# Side-chain swaps in an antibody Fv against a bacterial bS18 acetyltransferase

The site on bacterial [ribosomal protein bS18]-alanine N-acetyltransferase poses a mixed chemical problem. Aromatic and aliphatic patches lie among charges of both signs and loops with exposed backbone, so an antibody must cover nonpolar surface while still giving the polar groups partners. Every structure here is computed and every outcome inferred from such predictions, with nothing measured.

Target sequence: MRKEDIPRASHIERLSFPNPWSSNIFSVELEKEDFAFYYVMEYQHSLVAYGGYWKIRNEAHLITFAVHPSFRRKGLGSQLLQYLLKEIEKQNLDKVTLEVRSSNSTAQKFYQESGFKRIAIRPQYYIDTNEDAIVYWKILHPPLD

Starting Fv: VH: QVQLQESGPGLVKPSETLSLTCTVSGFSVEYQDFHWVRQAPGKGLEWLGVIYKLGYTYYNTPFTSRLTISVDTSKNQFSLKLSSVTAADTAVYYCARSDRGVIEHWGQGTLVTVSS VL: EIVLTQSPDFQSVTPKEKVTITCRASQSIDDFLHWYQQKPDQSPKLLIKHASKLLSGIPSRFSGSGSGTDFTLTINSLEAEDAATYYCQQNYSYPFTFGQGTKLEIK

Here is the predicted structure of the unmutated complex.
Amino acid sequence: MRKEDIPRASHIERLSFPNPWSSNIFSVELEKEDFAFYYVMEYQHSLVAYGGYWKIRNEAHLITFAVHPSFRRKGLGSQLLQYLLKEIEKQNLDKVTLEVRSSNSTAQKFYQESGFKRIAIRPQYYIDTNEDAIVYWKILHPPLD
Amino acid sequence: QVQLQESGPGLVKPSETLSLTCTVSGFSVEYQDFHWVRQAPGKGLEWLGVIYKLGYTYYNTPFTSRLTISVDTSKNQFSLKLSSVTAADTAVYYCARSDRGVIEHWGQGTLVTVSS
Amino acid sequence: EIVLTQSPDFQSVTPKEKVTITCRASQSIDDFLHWYQQKPDQSPKLLIKHASKLLSGIPSRFSGSGSGTDFTLTINSLEAEDAATYYCQQNYSYPFTFGQGTKLEIK
């Protein structure tokens, strides 16, 4: 993701999250070059998806991941996620973690089909709806022995 | 569910370091974004800074040289240290939690007085 | 840094009246403006996020509007429990900033 991608990513962000980042906050995220990694996907000359993770010790935490609503169910999310997982794997990280709203069954199914496993529930994590967060992990390097 | 509780000394002498702790229950501090906000008596709210999940911080400009926000995962706490305090630092100090930059949950606040 | 200027600073209001509080930003912040209520000796409480989105459990007499630089909090039929100080706050850009506050008193 580059600074010129931010206006289009911000548009998708507002369609995807109850608490979207501003374009200024996206700019701040891009300045975290040593631990934060953000990618975009273009389809037919349009920015249609973006995603990013933070590298933390031996883990990747998926910070944001969104596909424009008009371009969902075309396999674009899966392509971007597989690209992110390959980049994370190149860094020899042990696992990927993420959180998703309990009501977002579509996203949960998407991550489950991509090999993520439900690990925990954080009760009433999302104050705006009093909704739980569901924590998912994907193990990239099984323990030796 | 999630509770935030500030603690620390109520009185600090000028030129010393103000040190506060926020104890978090219900969640690990590693997975949340936390803020410090203060309110001088009879005055408005002032944002001091944020510590993101994983320990990264942003400080309000006047405080960049004096403010440290840190996390202790073993105690499930995060803390504020403000060095070289003056009477102008007398305030109620709040810890708070945010989701993607929206501050949604606040601690009860603790008054810190800077006086000789 | 983005300065938020509220108006009025203080207002004494009769119950059941409509109350309007304004917040002006020194630059465009789109809808990245949030409203908090703080009762005496209490912590702030988020009422409205993103200019107009009412939080769950907040009475429907509260509403918010605006975008860009000019924002309004409205209480359509004031109740005694609404006596408090109200703050606007922006998270468009670091540092996050608050308005100076608007104190509402009953009668």

Numbering is sequential along each chain and follows no antibody scheme. Antibody residues are marked heavy or light, and unmarked residues belong to the target.

## Step 1: heavy D99Y

The heavy D99Y swap enhances predicted affinity for the target. In CDR-H3, the aspartate hydrogen-bonds to target N19 through both backbone and side chain. Tyrosine keeps the backbone bond, lies against N19, Y126, I127 and D128, and hydrogen-bonds to R101. Its ring probably helps by bridging two target loops while removing a negative charge near D128. The swap enters the working design.

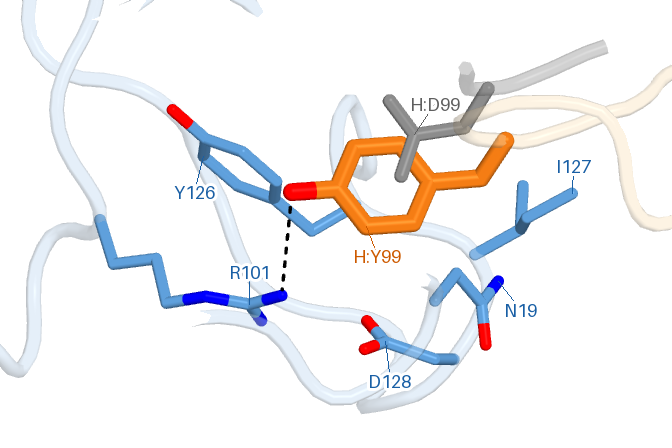
Heavy D99Y, with the old side chain in gray, the new one in orange, and target N19, R101, Y126, I127 and D128 in blue. Here and below, any dashes link polar atoms that lie close in one sampled model; the text goes by what most predictions agree on, which may be fewer bonds.

## Step 2: heavy R100K + light Y94F

With heavy R100K + light Y94F, predicted affinity worsens sharply. Lysine in CDR-H3 preserves the salt bridge to E13 but loses the arginine's contact with F17 and its bond to the N19 backbone. In CDR-L3, phenylalanine retains I25 but no longer reaches V28. Either the flat guanidinium or the tyrosine hydroxyl could be what is missed, and both swaps are dropped.

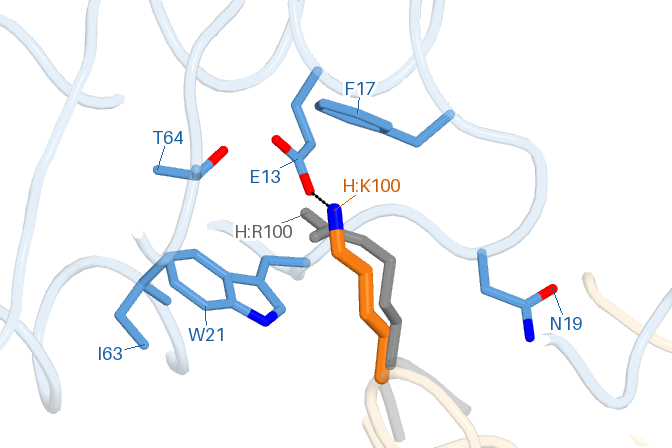
Heavy R100K among target E13, F17, N19 and W21.

## Step 3: heavy R97N + light H50M

Carrying heavy R97N + light H50M, the binder forms a modelled interaction that roughly matches that of the working design. Asparagine in CDR-H3 stays against I127 but gives up hydrogen bonds to the Q124 and Y125 backbone, while methionine in CDR-L2 keeps P20 and loses N19. New contacts from heavy F27 and heavy H105 to I127 may compensate. Neither swap is kept.

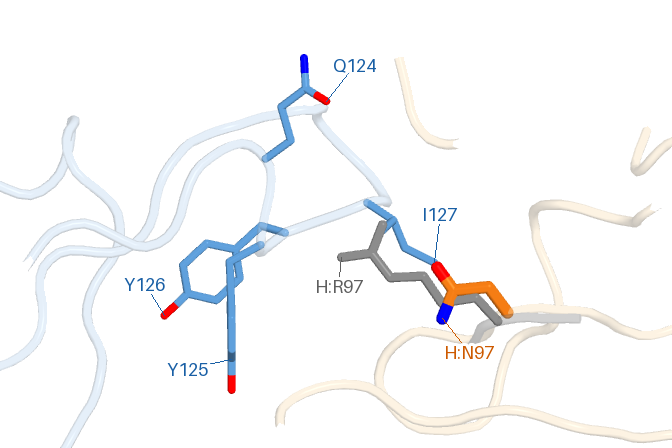
Heavy R97N beside the target loop from Q124 to I127.

## Step 4: heavy Y52I + heavy K53Q + light K49R

Relative to the working design, heavy Y52I + heavy K53Q + light K49R makes the predicted interaction much weaker. Both new CDR-H2 residues meet W54, the glutamine hydrogen-bonds to H61, and the framework arginine adds a bond to the P18 backbone and a salt bridge to D128. Elsewhere, heavy Y31 loses its backbone bond to Y125, heavy L54 leaves H61, and heavy R97 shifts from I127 to Y125. These mixed changes do not explain so large a decline. The set is discarded.

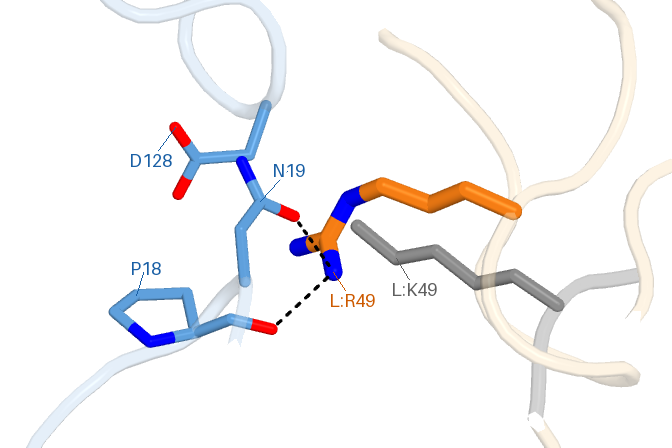
Light K49R with target P18, N19 and D128.

## Step 5: light D30R + light Y92V

If tested, light D30R + light Y92V is expected to come out far behind the working design. In CDR-L1, a salt bridge to target R14 gives way to like charges in close proximity, and light D31 and light F32 also lose hold of R14. Valine in CDR-L3 keeps the backbone bond to S22 but lacks the tyrosine's packing against S22 and N24. Repulsion is a plausible cause, although the lost ring may contribute. Neither swap carries forward.

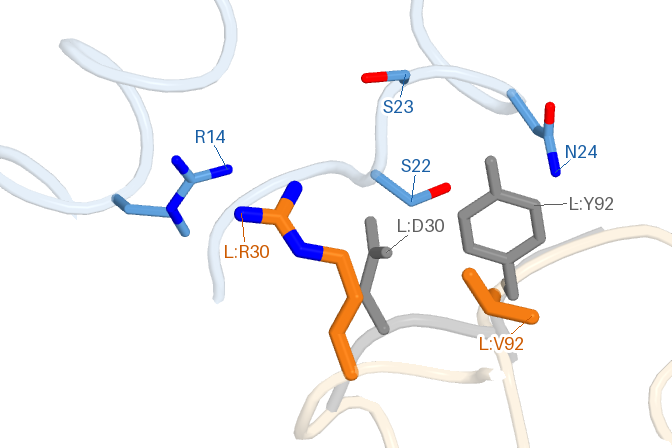
Light D30R + light Y92V near target R14, S22 and N24.

## Step 6: light F32D + light N91H

The light F32D + light N91H pair greatly reduces predicted affinity and is dropped. The CDR-L1 phenylalanine normally nestles against R14, P20, W21 and S22, whereas the CDR-L3 asparagine only grazes S22 and I25. The variant cannot be placed reliably on the target, so its contacts are unknown. Replacing a well-enclosed ring with a carboxylate is probably costly, but the bulkier histidine could also interfere.

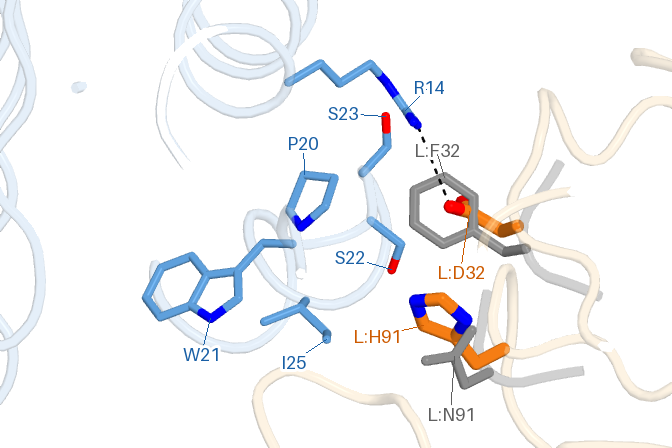
Light F32D + light N91H with target R14, P20, W21, S22 and I25.

## Step 7: heavy Y99P + light Y94S

With heavy Y99P + light Y94S, computed affinity falls steeply, and no dependable model of the complex emerges. The swaps remove both the ring between N19 and the Y126 loop and the ring covering I25 and V28. Proline also restricts the backbone and lacks an amide hydrogen, which might disrupt the bond to N19. The working design retains both tyrosines.

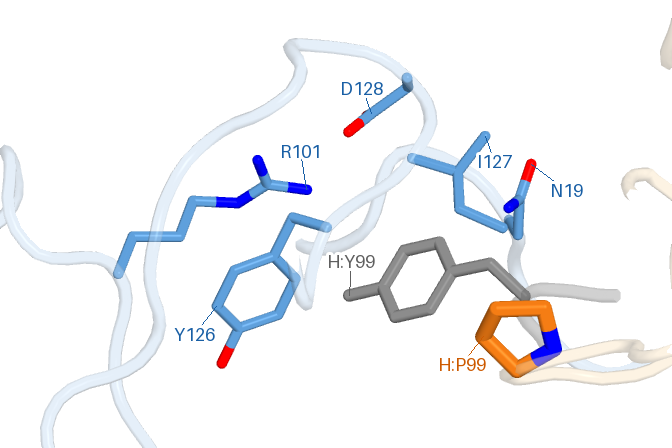
Heavy Y99P with target N19, Y126, I127 and D128.

## Step 8: heavy E104W + light Y92H

Carrying heavy E104W + light Y92H, the binder is predicted to interact far more weakly than the working design. Tryptophan in CDR-H3 still touches I127 and D128 but loses the glutamate's hydrogen bond to N19. Histidine holds S22 and lets go of N24. The backbone bonds from heavy Y99 to N19 and heavy Y31 to Y125 also disappear, as does the contact of heavy R100 with F17, suggesting a wider disturbance. Both swaps are set aside.

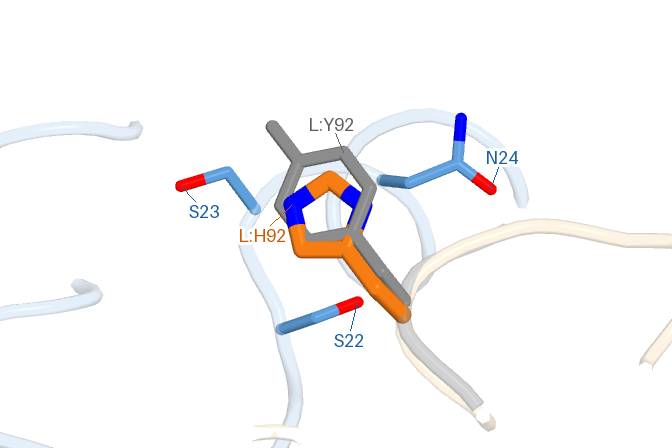
Light Y92H beside target S22, S23 and N24.

## Step 9: heavy K53L

Relative to the working design, heavy K53L makes the modelled interaction weaker. The CDR-H2 lysine only brushes the target here, and leucine settles against W54 and I56. However, heavy L54 loses H61, light D30 its salt bridge to R14, and light F32 its contact with P20. A better local fit appears to come with a less favorable seating of the whole Fv, and the swap is not kept.

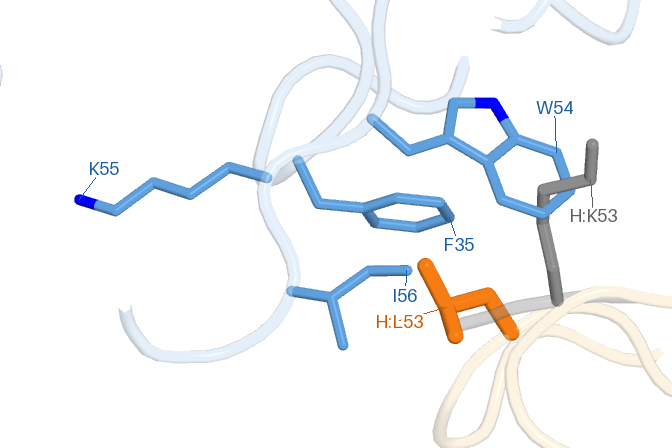
Heavy K53L near target F35, W54 and I56, with the old binder laid onto the new pose.

## Step 10: heavy Y56W + heavy E104Q

If tested, heavy Y56W + heavy E104Q is expected to come out ahead of the working design. Tryptophan in CDR-H2 lies against V28 and K32, where tyrosine meets K32 and F35. Glutamine trades the hydrogen bond to N19 for one to the I127 backbone and removes a negative charge beside D128. The broader ring, the relief of repulsion or both may account for the gain. The pair joins the working design.

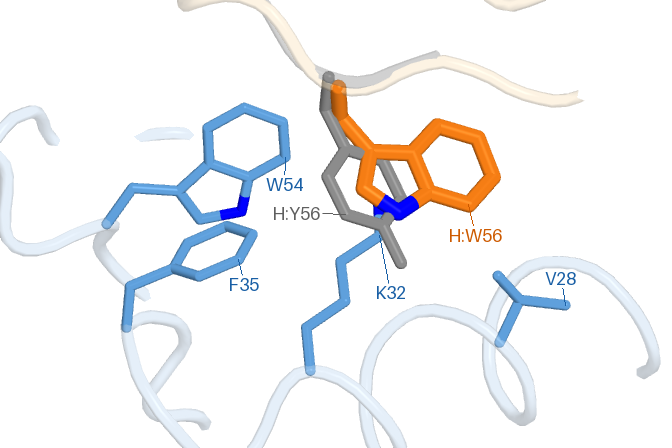
Heavy Y56W among target V28, K32, F35 and W54.

## Step 11: heavy Y31F + heavy K53Y + heavy Y99D

The heavy Y31F + heavy K53Y + heavy Y99D combination reduces predicted affinity. Phenylalanine in CDR-H1 contacts H61 instead of R122. Heavy K53, which in the current working design forms a salt bridge to target E99 and a hydrogen bond to Y125, becomes a tyrosine resting on W54. The restored aspartate loses Y126, D128 and the backbone bond to N19. A cost from that reversal would agree with step 1, but its share is unresolved. None is retained.

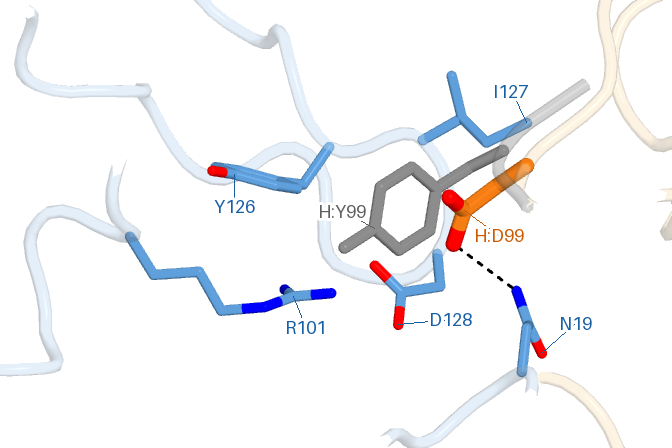
Heavy Y99D with target N19, Y126, I127 and D128.

## Step 12: heavy K53L + heavy L54G

With heavy K53L + heavy L54G, predicted affinity is roughly maintained. Glycine gives up most of the old leucine's contact with W54, I56 and H61. The new leucine takes over I56 and H61, at the expense of the lysine's bonds to E99 and Y125, and heavy Y52 meets W54. The patch thus stays covered, which may explain the even result. The working design is unchanged.

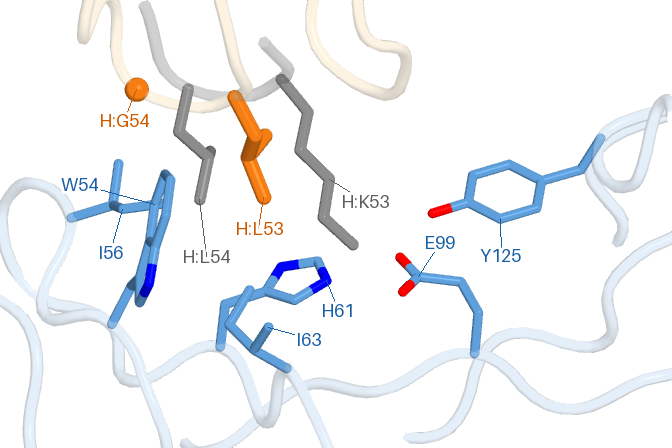
Heavy K53L + heavy L54G with target W54, I56, H61, E99 and Y125.

## Step 13: heavy Y31K + heavy R97A

Carrying heavy Y31K + heavy R97A, the binder forms a much weaker computed interaction than the working design. Lysine puts a positive charge beside R122, where the tyrosine ring normally rests. Alanine loses the bonds to the Q124 and Y125 backbone and scarcely reaches I127. Since step 3 tolerates losing those bonds, repulsion or alanine's small size seems the likelier cause. Both swaps are dropped.

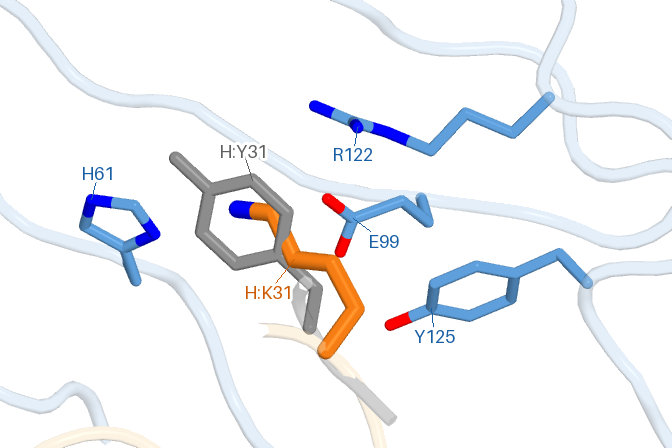
Heavy Y31K near target H61, R122 and Y125.

## Step 14: heavy L54G

Relative to the working design, heavy L54G makes the predicted interaction neither clearly stronger nor weaker. The leucine's contacts with W54, I56 and H61 dwindle to a marginal touch on I56, but heavy Y52 picks up W54 and heavy K53 picks up H61. Its neighbors apparently make this side chain dispensable. The swap is not adopted at this step.

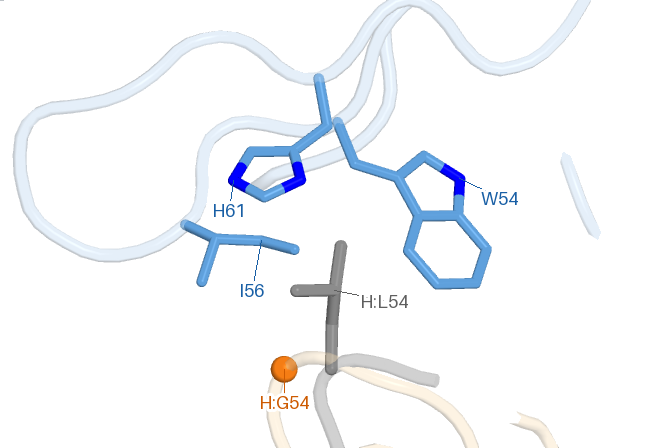
Heavy L54G facing target W54, I56 and H61.

## Step 15: heavy F34L + heavy K53L + heavy L54G

If tested, heavy F34L + heavy K53L + heavy L54G is expected to come out ahead of the working design. Heavy L53 forgoes the lysine's polar bonds and covers W54, I56 and H61, the patch vacated by heavy L54. This variant differs from that of step 12 only by heavy F34L, which therefore supplies the advantage in this setting. Neither side chain at that CDR-H1 position makes lasting contact with the target, so the effect is presumably indirect, perhaps through packing beneath the loops. All three swaps enter the working design.

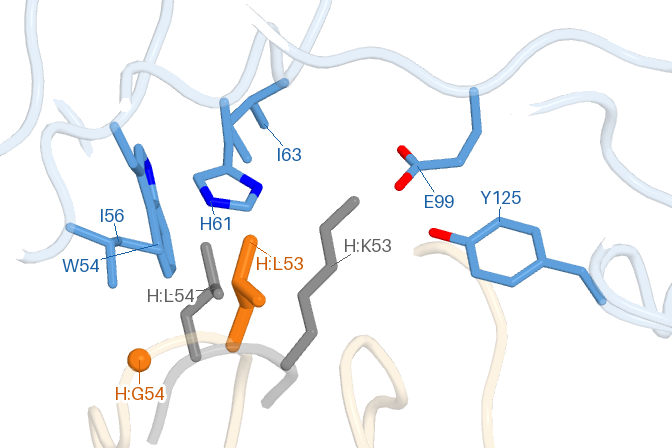
Heavy K53L + heavy L54G beside target W54, I56, H61, E99 and Y125.

## Step 16: light H50W

The light H50W swap reduces predicted affinity. Tryptophan keeps the histidine's contacts with N19 and P20 and adds a hydrogen bond to N19. Meanwhile, heavy Y99 loses its backbone bond to N19, heavy V102 leaves N19, and heavy R100 leaves F17. The larger ring probably crowds CDR-H3 away from the loop they share, and histidine stays.

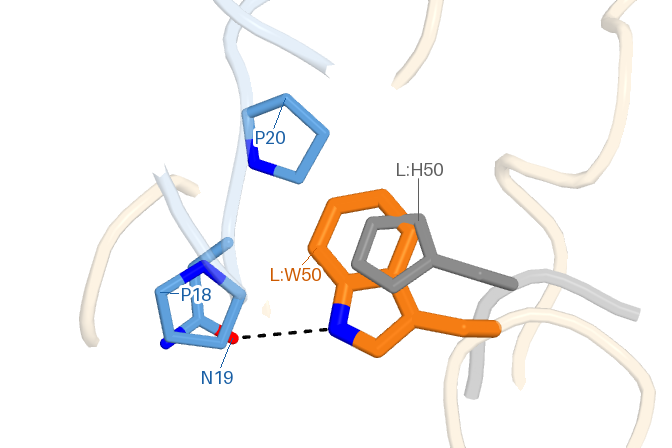
Light H50W against target P18, N19 and P20.

## The final design and what the target favors

The best design comes from step 15 and carries heavy F34L + heavy K53L + heavy L54G + heavy Y56W + heavy D99Y + heavy E104Q. It is predicted to bind far better than the starting Fv, through a confidently modelled interface.

Final Fv: VH: QVQLQESGPGLVKPSETLSLTCTVSGFSVEYQDLHWVRQAPGKGLEWLGVIYLGGWTYYNTPFTSRLTISVDTSKNQFSLKLSSVTAADTAVYYCARSYRGVIQHWGQGTLVTVSS VL: EIVLTQSPDFQSVTPKEKVTITCRASQSIDDFLHWYQQKPDQSPKLLIKHASKLLSGIPSRFSGSGSGTDFTLTINSLEAEDAATYYCQQNYSYPFTFGQGTKLEIK

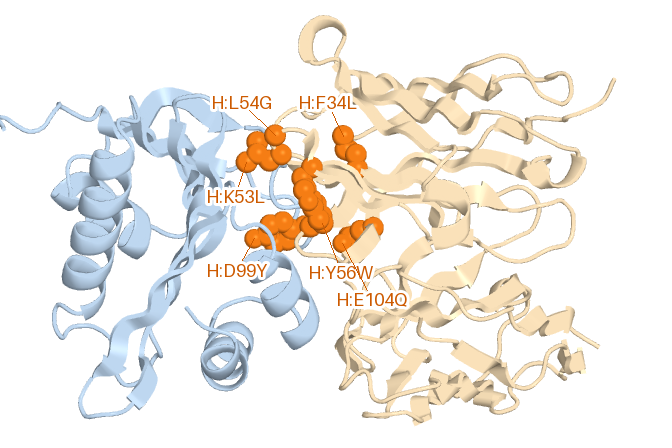
The final complex, with the target in pale blue, the binder in pale orange and side chains that differ from the start as orange spheres.

The predictions favor a CDR-H3 that spans the target loops around N19 and I127. Tyrosine at heavy 99 has the most direct support. Swaps made in combination also point to arginine at heavy 100 against E13 and F17, and neutral glutamine at heavy 104 near D128.

On the light chain, again judging from combined swaps, the models favor an acidic CDR-L1 facing R14 and aromatic rings at light 32, 92 and 94 along the stretch from P20 to V28. In CDR-H2, they favor tryptophan at heavy 56 and nonpolar cover for W54, I56 and H61, although leucine at heavy 53 is part of a gain only alongside heavy G54 and heavy L34.

The predictions argue against positive charges beside R14 or R122, small or polar replacements for the well-packed rings, and extra bulk at light 50. New local contacts appear to be worth little when they loosen the hold on R14 or the N19 loop.